The target was a PASTA domain-containing protein from Mycobacteriaceae.

Target sequence: MVVPTSAPTRSWTMPDLTGRNLQAAQDAIQALTNDEVFFTSSTDLTGRGRNQVLDRNWQVCTSTPAPGATFTKDTAINFGVVRVDTERCP

Starting nanobody, numbered sequentially rather than by an antibody scheme: QVQLQESGGGLVQPGGSLRLSCAASGFTGDSVMMSWVRQAPGEGREWVSFIDDRTGKTYYADSVKGRFTIARDNVKNTLYLLMDSLKSDDTAVYYCAKLVEDSGGKFKLYWGQGTQVTVSS

Every structure and every effect on binding described here was computed, not measured.

The first candidate carried Phe107→Tyr in the binder's CDR3. Put simply, this replacement was predicted to make the nanobody stick less tightly than the starting sequence, which remained the working design. Phe107 had rested against Ala24, Asp27 and Ala28 on a target helix. Tyrosine kept those contacts and added a hydrogen bond to the target's Arg20. A hydroxyl gives up favorable interactions with water when it enters an interface, and the new bond may not have repaid that cost.

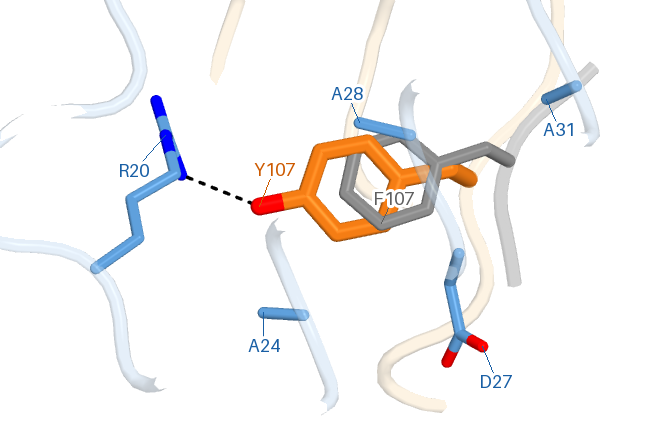
Phe107→Tyr is shown with the old side chain in gray, the new one in orange, and target residues Arg20, Ala24, Asp27, Ala28 and Ala31 in blue. Only one of the repeated predictions is pictured each time, with dashes for its possible hydrogen bonds; some don't hold up in repeat predictions, and the text doesn't count them.

The Met33→Ser candidate, altered in CDR1, looked in the predictions like a worse binder than the working design. Methionine had reached the target's Leu32, whereas serine made no lasting contact. The short, polar side chain apparently could not stand in for a long, flexible, hydrophobic one.

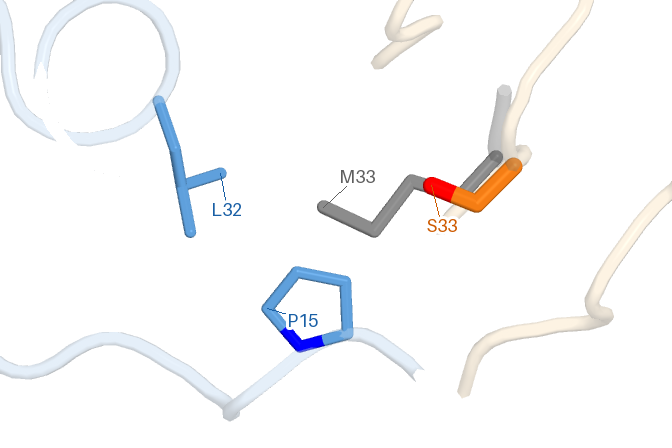
Met33→Ser is shown with the target's Pro15 and Leu32.

With Asp52→Leu in CDR2, the nanobody was predicted to bind far less strongly than the working design. Asp52 had sat close to the target's Asp16, a pairing of negative charges that would ordinarily repel. Yet with leucine there, the binder could no longer be placed reliably on the target. The contacts did not explain this, although aspartate may have helped to shape its own loop.

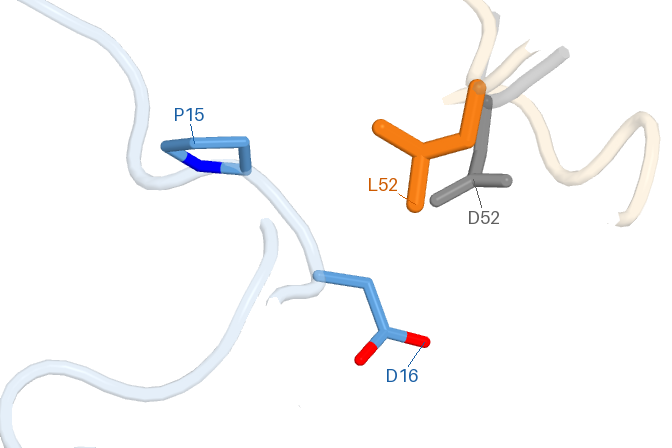
Asp52→Leu appears alongside Pro15 and Asp16 of the target.

Asp52→Met changed the same position. Judged against the working design, this candidate's modelled hold was far looser. Methionine also removed the charge beside the target's Asp16, and again no dependable complex emerged. Since a flexible chain fared as poorly as a branched one, the trouble plausibly lay in trading a small polar residue for a larger hydrophobic one.

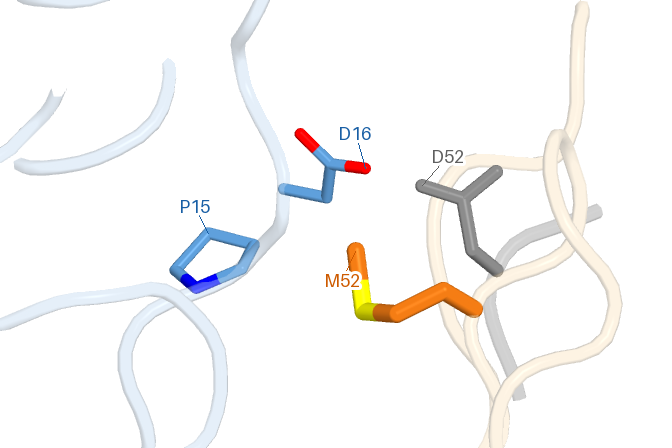
Asp52→Met is drawn with the target's Pro15 and Asp16.

The next candidate combined Arg54→Tyr in CDR2 with Phe107→Tyr in CDR3. In short, the pair was expected to make the binder stick much less tightly than the working design. Arg54 had hydrogen-bonded to the backbone of the target's Thr18, despite lying near the target's positively charged Arg20, and Phe107 had covered the helix. The candidate had no well-defined position on the target. Because Phe107→Tyr alone had cost less, changing Arg54 probably added to the damage.

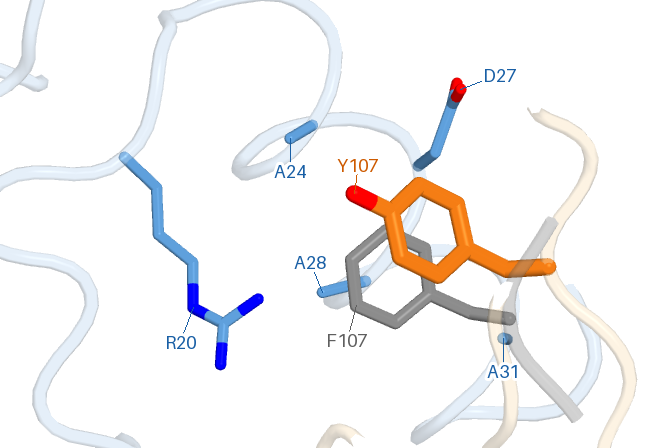
Phe107→Tyr, one of the two replacements, is shown with target residues Arg20, Ala24, Asp27, Ala28 and Ala31.

The Met33→Val candidate came out of the modelling as a worse binder than the working design. Valine lost methionine's packing against the target's Leu32 and only grazed the target's Pro15. Taken with the serine result, this suggested that hydrophobic character was not enough at this CDR1 position and that reach mattered.

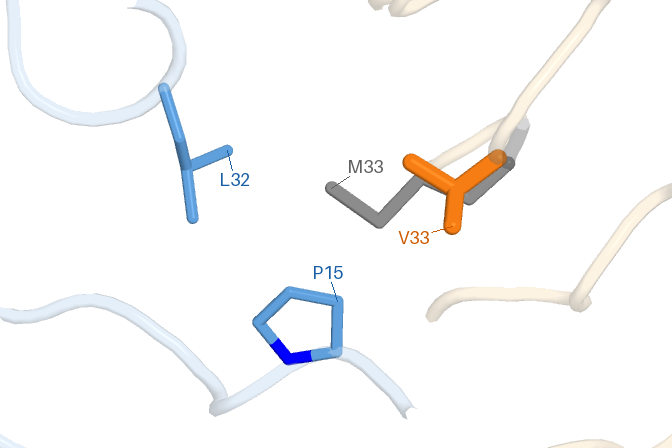
Met33→Val appears with Pro15 and Leu32 of the target.

A candidate bearing Arg54→Lys and Phe107→Leu was predicted to bind much less strongly than the working design. No trustworthy arrangement of the two proteins was found, so only the old contacts offered clues. Lysine keeps the charge but lacks arginine's guanidinium group, which may have mattered for the bond to the target's Thr18. Leucine stays hydrophobic but lacks the broad ring that had lain against the target helix. Neither replacement was tested alone, so the loss could not be assigned.

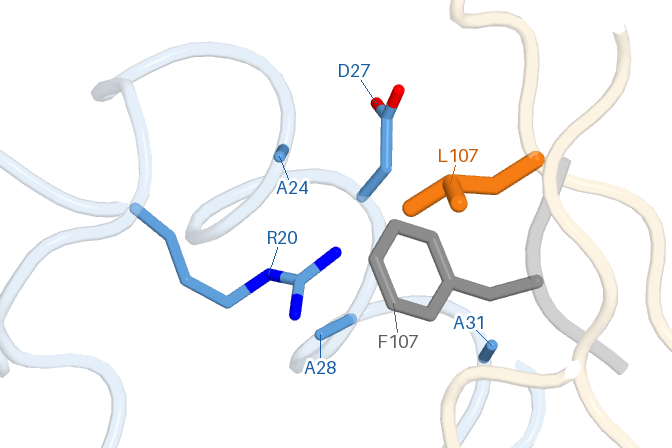
Phe107→Leu, from this pair, is drawn with the target's Arg20, Ala24, Asp27, Ala28 and Ala31.

Phe107→Tyr was then paired with Leu109→Ile, both in CDR3. Compared with the working design, the candidate's computed grip was far looser. The original residues had met the same helical stretch of the target, Phe107 at Ala24, Asp27 and Ala28, and Leu109 at Leu32. The new complex was too uncertain to read. The loss exceeded that from tyrosine alone, hinting that isoleucine, which branches nearer the backbone, fitted poorly in this combination.

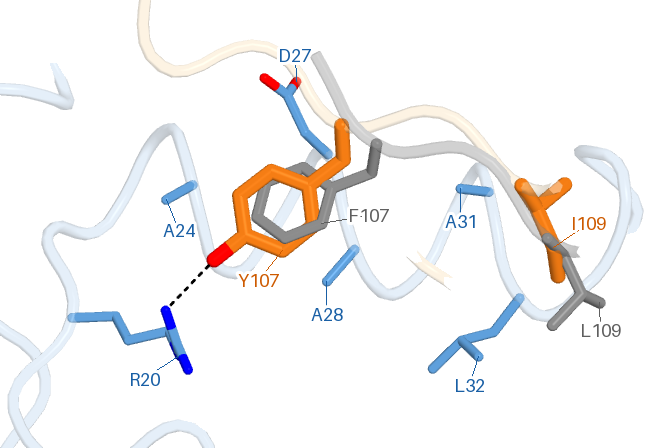
Phe107→Tyr and Leu109→Ile are shown with target residues including Ala24, Asp27, Ala28 and Leu32.

Another candidate joined Val32→Ile in CDR1 to Glu101→Arg in CDR3. Put plainly, these replacements made the binder stick less tightly than the working design in the predictions. Isoleucine packed against the target's Arg20, which valine had only brushed, and the binder's Arg54 gained packing there too. However, Glu101's salt bridge to Arg20 disappeared, and the new arginine scarcely reached the target's Ala24. Reversing the charge near Arg20 may have outweighed the added packing, though the two effects were not separated.

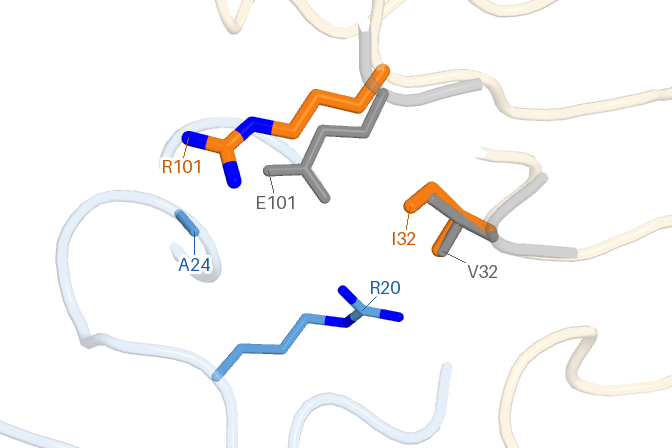
Val32→Ile and Glu101→Arg appear with the target's Arg20 and Ala24.

The candidate with Leu99→Val and Leu109→Val, both in CDR3, looked computationally like a far worse binder than the working design. Leu99 had lightly touched the target's Ala28 and Ala31, while Leu109 had leaned on its Leu32. With both side chains shortened, the nanobody found no convincing seat, perhaps because valine could not fill the space beside the helix.

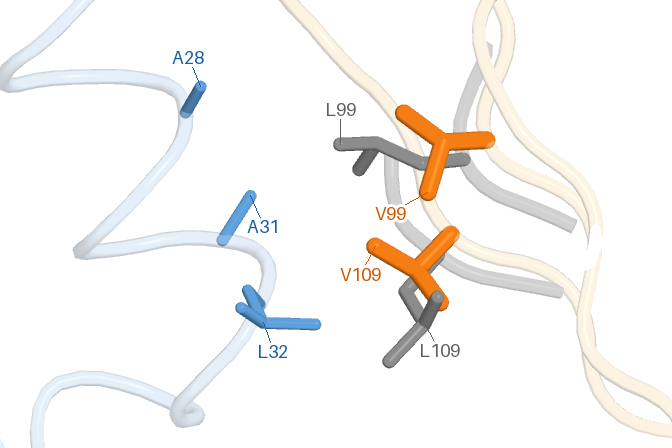
Leu99→Val and Leu109→Val are laid onto the earlier design's pose, with target residues Ala28, Ala31 and Leu32.

Leu99→Val on its own also gave a candidate expected to bind far less strongly than the working design. Its placement was again unreliable, so this replacement sufficed for a large loss, and the effect of valine at position 109 remained unknown. Leucine's faint contacts with the target's Ala28 and Ala31 hardly accounted for the result. It may instead have supported the conformation of CDR3.

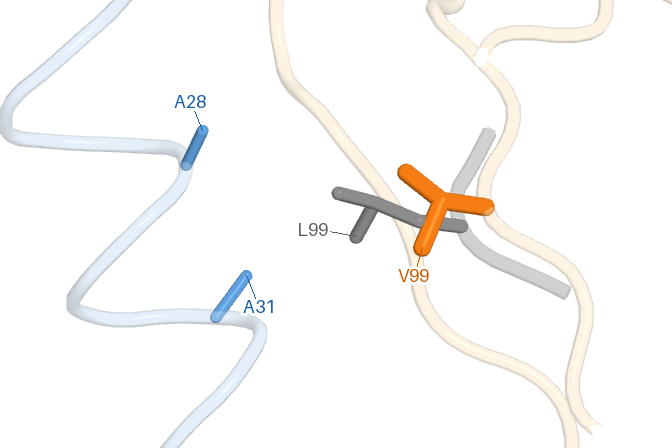
Leu99→Val is superimposed on the earlier design's pose, with the target's Ala28 and Ala31.

Tyr59→Thr altered CDR2. Set against the working design, this candidate's predicted hold was much looser. The tyrosine had lain on the target's Pro67 and Gly68, and with threonine no credible complex formed. Proline and glycine offer a shallow surface well suited to an aromatic ring, which threonine was probably too small to cover.

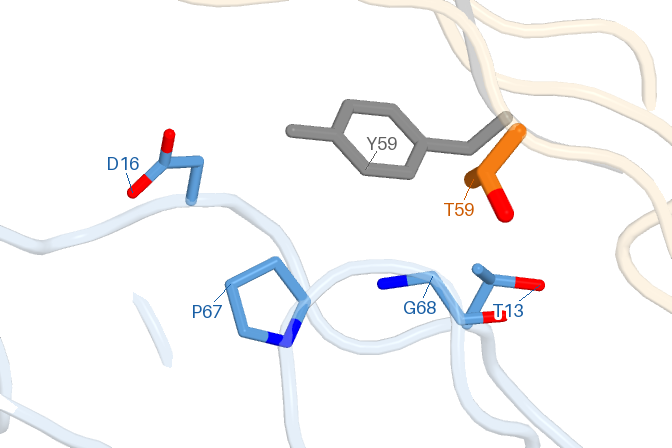
Tyr59→Thr is laid onto the earlier design's pose, with target residues Thr13, Asp16, Pro67 and Gly68.

Tyr59→Leu followed. Simply stated, it was predicted to make the binder stick far less tightly than the working design. Leucine offered more hydrophobic bulk than threonine, but the binding geometry was still unresolved. Both results fitted the idea that the target's Pro67 and Gly68 favored a flat ring, although a role for tyrosine's hydroxyl could not be excluded.

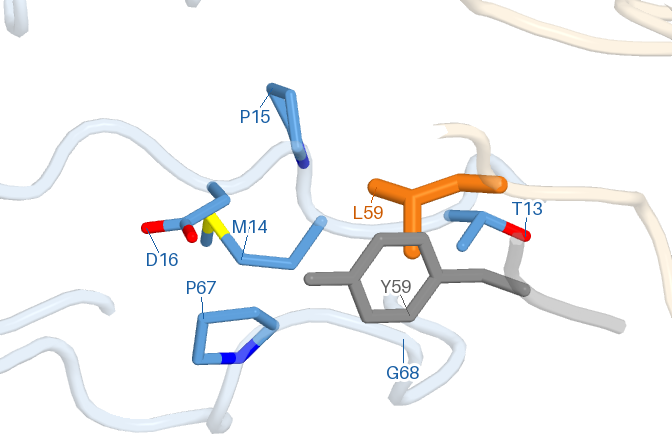
Tyr59→Leu is shown with the target's Thr13 through Asp16, Pro67 and Gly68.

The Thr55→Ser candidate, changed in CDR2, looked in the predictions like a better binder than the working design. Neither residue made a persistent contact with the target, so the interface offered no explanation. Removing a methyl group may have let the loop settle more comfortably. Ser55 was carried forward into the working design.

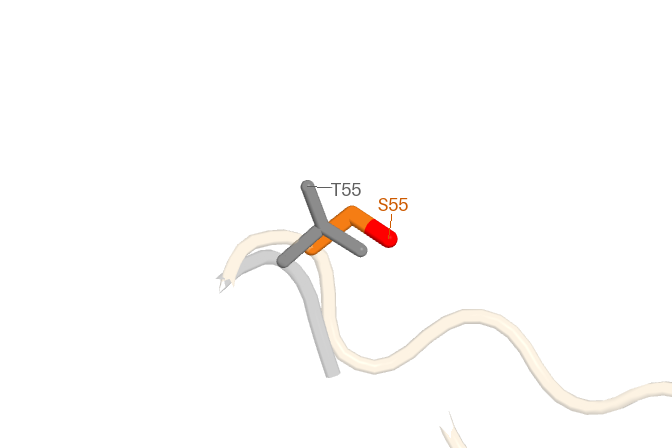
Thr55→Ser is shown with no target residue close enough to be drawn.

Adding Met34→Ser in CDR1 gave a candidate predicted to bind more strongly than the updated working design. Here too, neither side chain steadily touched the target. This position usually points into an antibody domain's core, so the effect may have come through a shift in the neighboring loops. The working design now carried both Ser34 and Ser55.

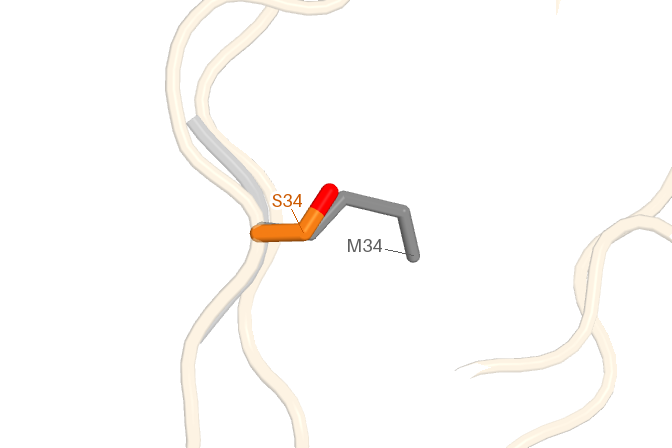
Met34→Ser appears without target residues, none being near enough to draw.

Phe50→Tyr in CDR2 was next combined with Glu101→Leu in CDR3. Judged against the working design, the candidate's modelled hold was firmer, and both replacements were kept. Tyr50 preserved phenylalanine's packing on the target's Thr13, Met14, Pro15 and Gly68, and added hydrogen bonds to the backbone of Met14, Asp16 and Gly68. Leu101 gave up the salt bridge to the target's Arg20 and only skimmed that residue. The binder's Arg54 gained packing on Arg20, while its Phe107 lost it. A hydroxyl well placed among backbone partners was a plausible source of the gain, but neither replacement was isolated.

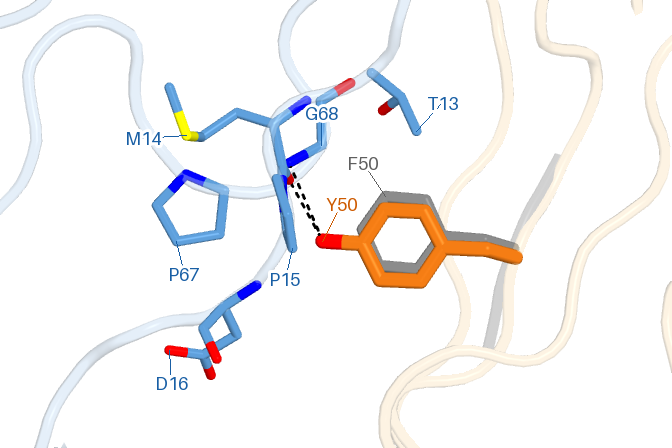
Phe50→Tyr, one of the two replacements, is drawn with the target's Thr13 through Asp16, Pro67 and Gly68.

Tyr50→Trp in CDR2 was tried together with Phe107→Leu in CDR3. In brief, the pair was expected to make the binder stick far less tightly than the working design. No reliable bound structure emerged. Tryptophan lacked the hydroxyl suited to the target's backbone and may have been too bulky, while leucine removed the ring from the target helix. Phe107→Leu had now appeared in two large losses, but never alone, so its share stayed uncertain.

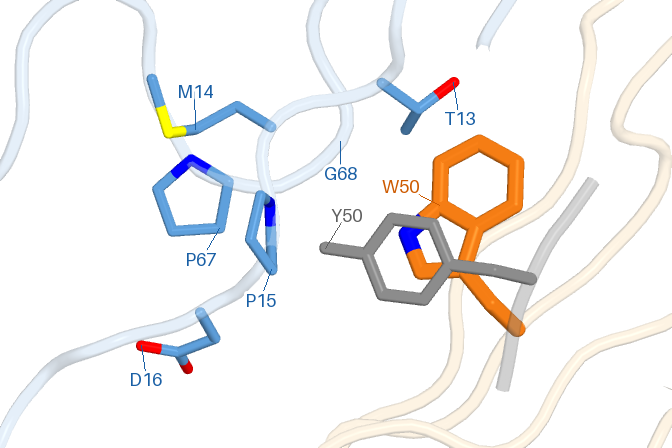
Tyr50→Trp, from this pair, is shown with the target's Thr13 through Asp16, Pro67 and Gly68.

The best design overall carried Met34→Ser, Phe50→Tyr, Thr55→Ser and Glu101→Leu. It was predicted to bind far better than the starting nanobody, and its interface was modelled with confidence.

Final sequence: QVQLQESGGGLVQPGGSLRLSCAASGFTGDSVMSSWVRQAPGEGREWVSYIDDRSGKTYYADSVKGRFTIARDNVKNTLYLLMDSLKSDDTAVYYCAKLVLDSGGKFKLYWGQGTQVTVSS

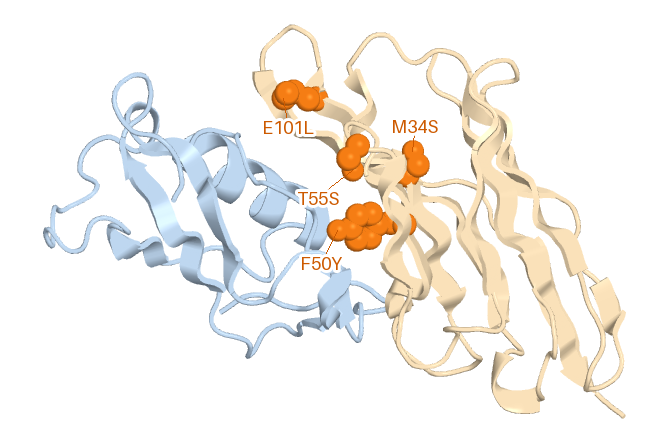
The whole final complex is shown with the target in pale blue, the binder in pale orange, and the side chains that differ from the start as orange spheres.

Overall, the predictions favored aromatic rings at three binder positions. Tyr50 packed along the target's Thr13 to Pro15 and bonded to the nearby backbone, Tyr59 covered the target's Pro67 and Gly68, and Phe107, preferred without a hydroxyl, lay on the helix. They also favored hydrophobic side chains with enough reach: Met33, which ended up against the target's Pro15, Leu99, and probably Leu109 against the target's Leu32. The binder's Asp52 and Arg54 were best retained despite nearby like charges, with Arg54 bonding to the backbone of the target's Asp16 and Thr18. Away from direct contact, serine was favored at positions 34 and 55.

The nanobody's framework also carried part of the final interface, though it was never varied. Glu43 and Glu46 formed salt bridges with the target's Arg10, Arg45 paired with that residue backbone to backbone, and Trp47 packed on the target's Trp12, Thr13 and Leu32.

The predictions argued against shortening the hydrophobic side chains, removing the ring at position 59, or making position 52 hydrophobic. On the weaker evidence of paired replacements, they also disfavored tryptophan at 50, lysine or tyrosine at 54, leucine at 107, isoleucine at 109 and arginine at 101, although the best design did without the salt bridge from position 101.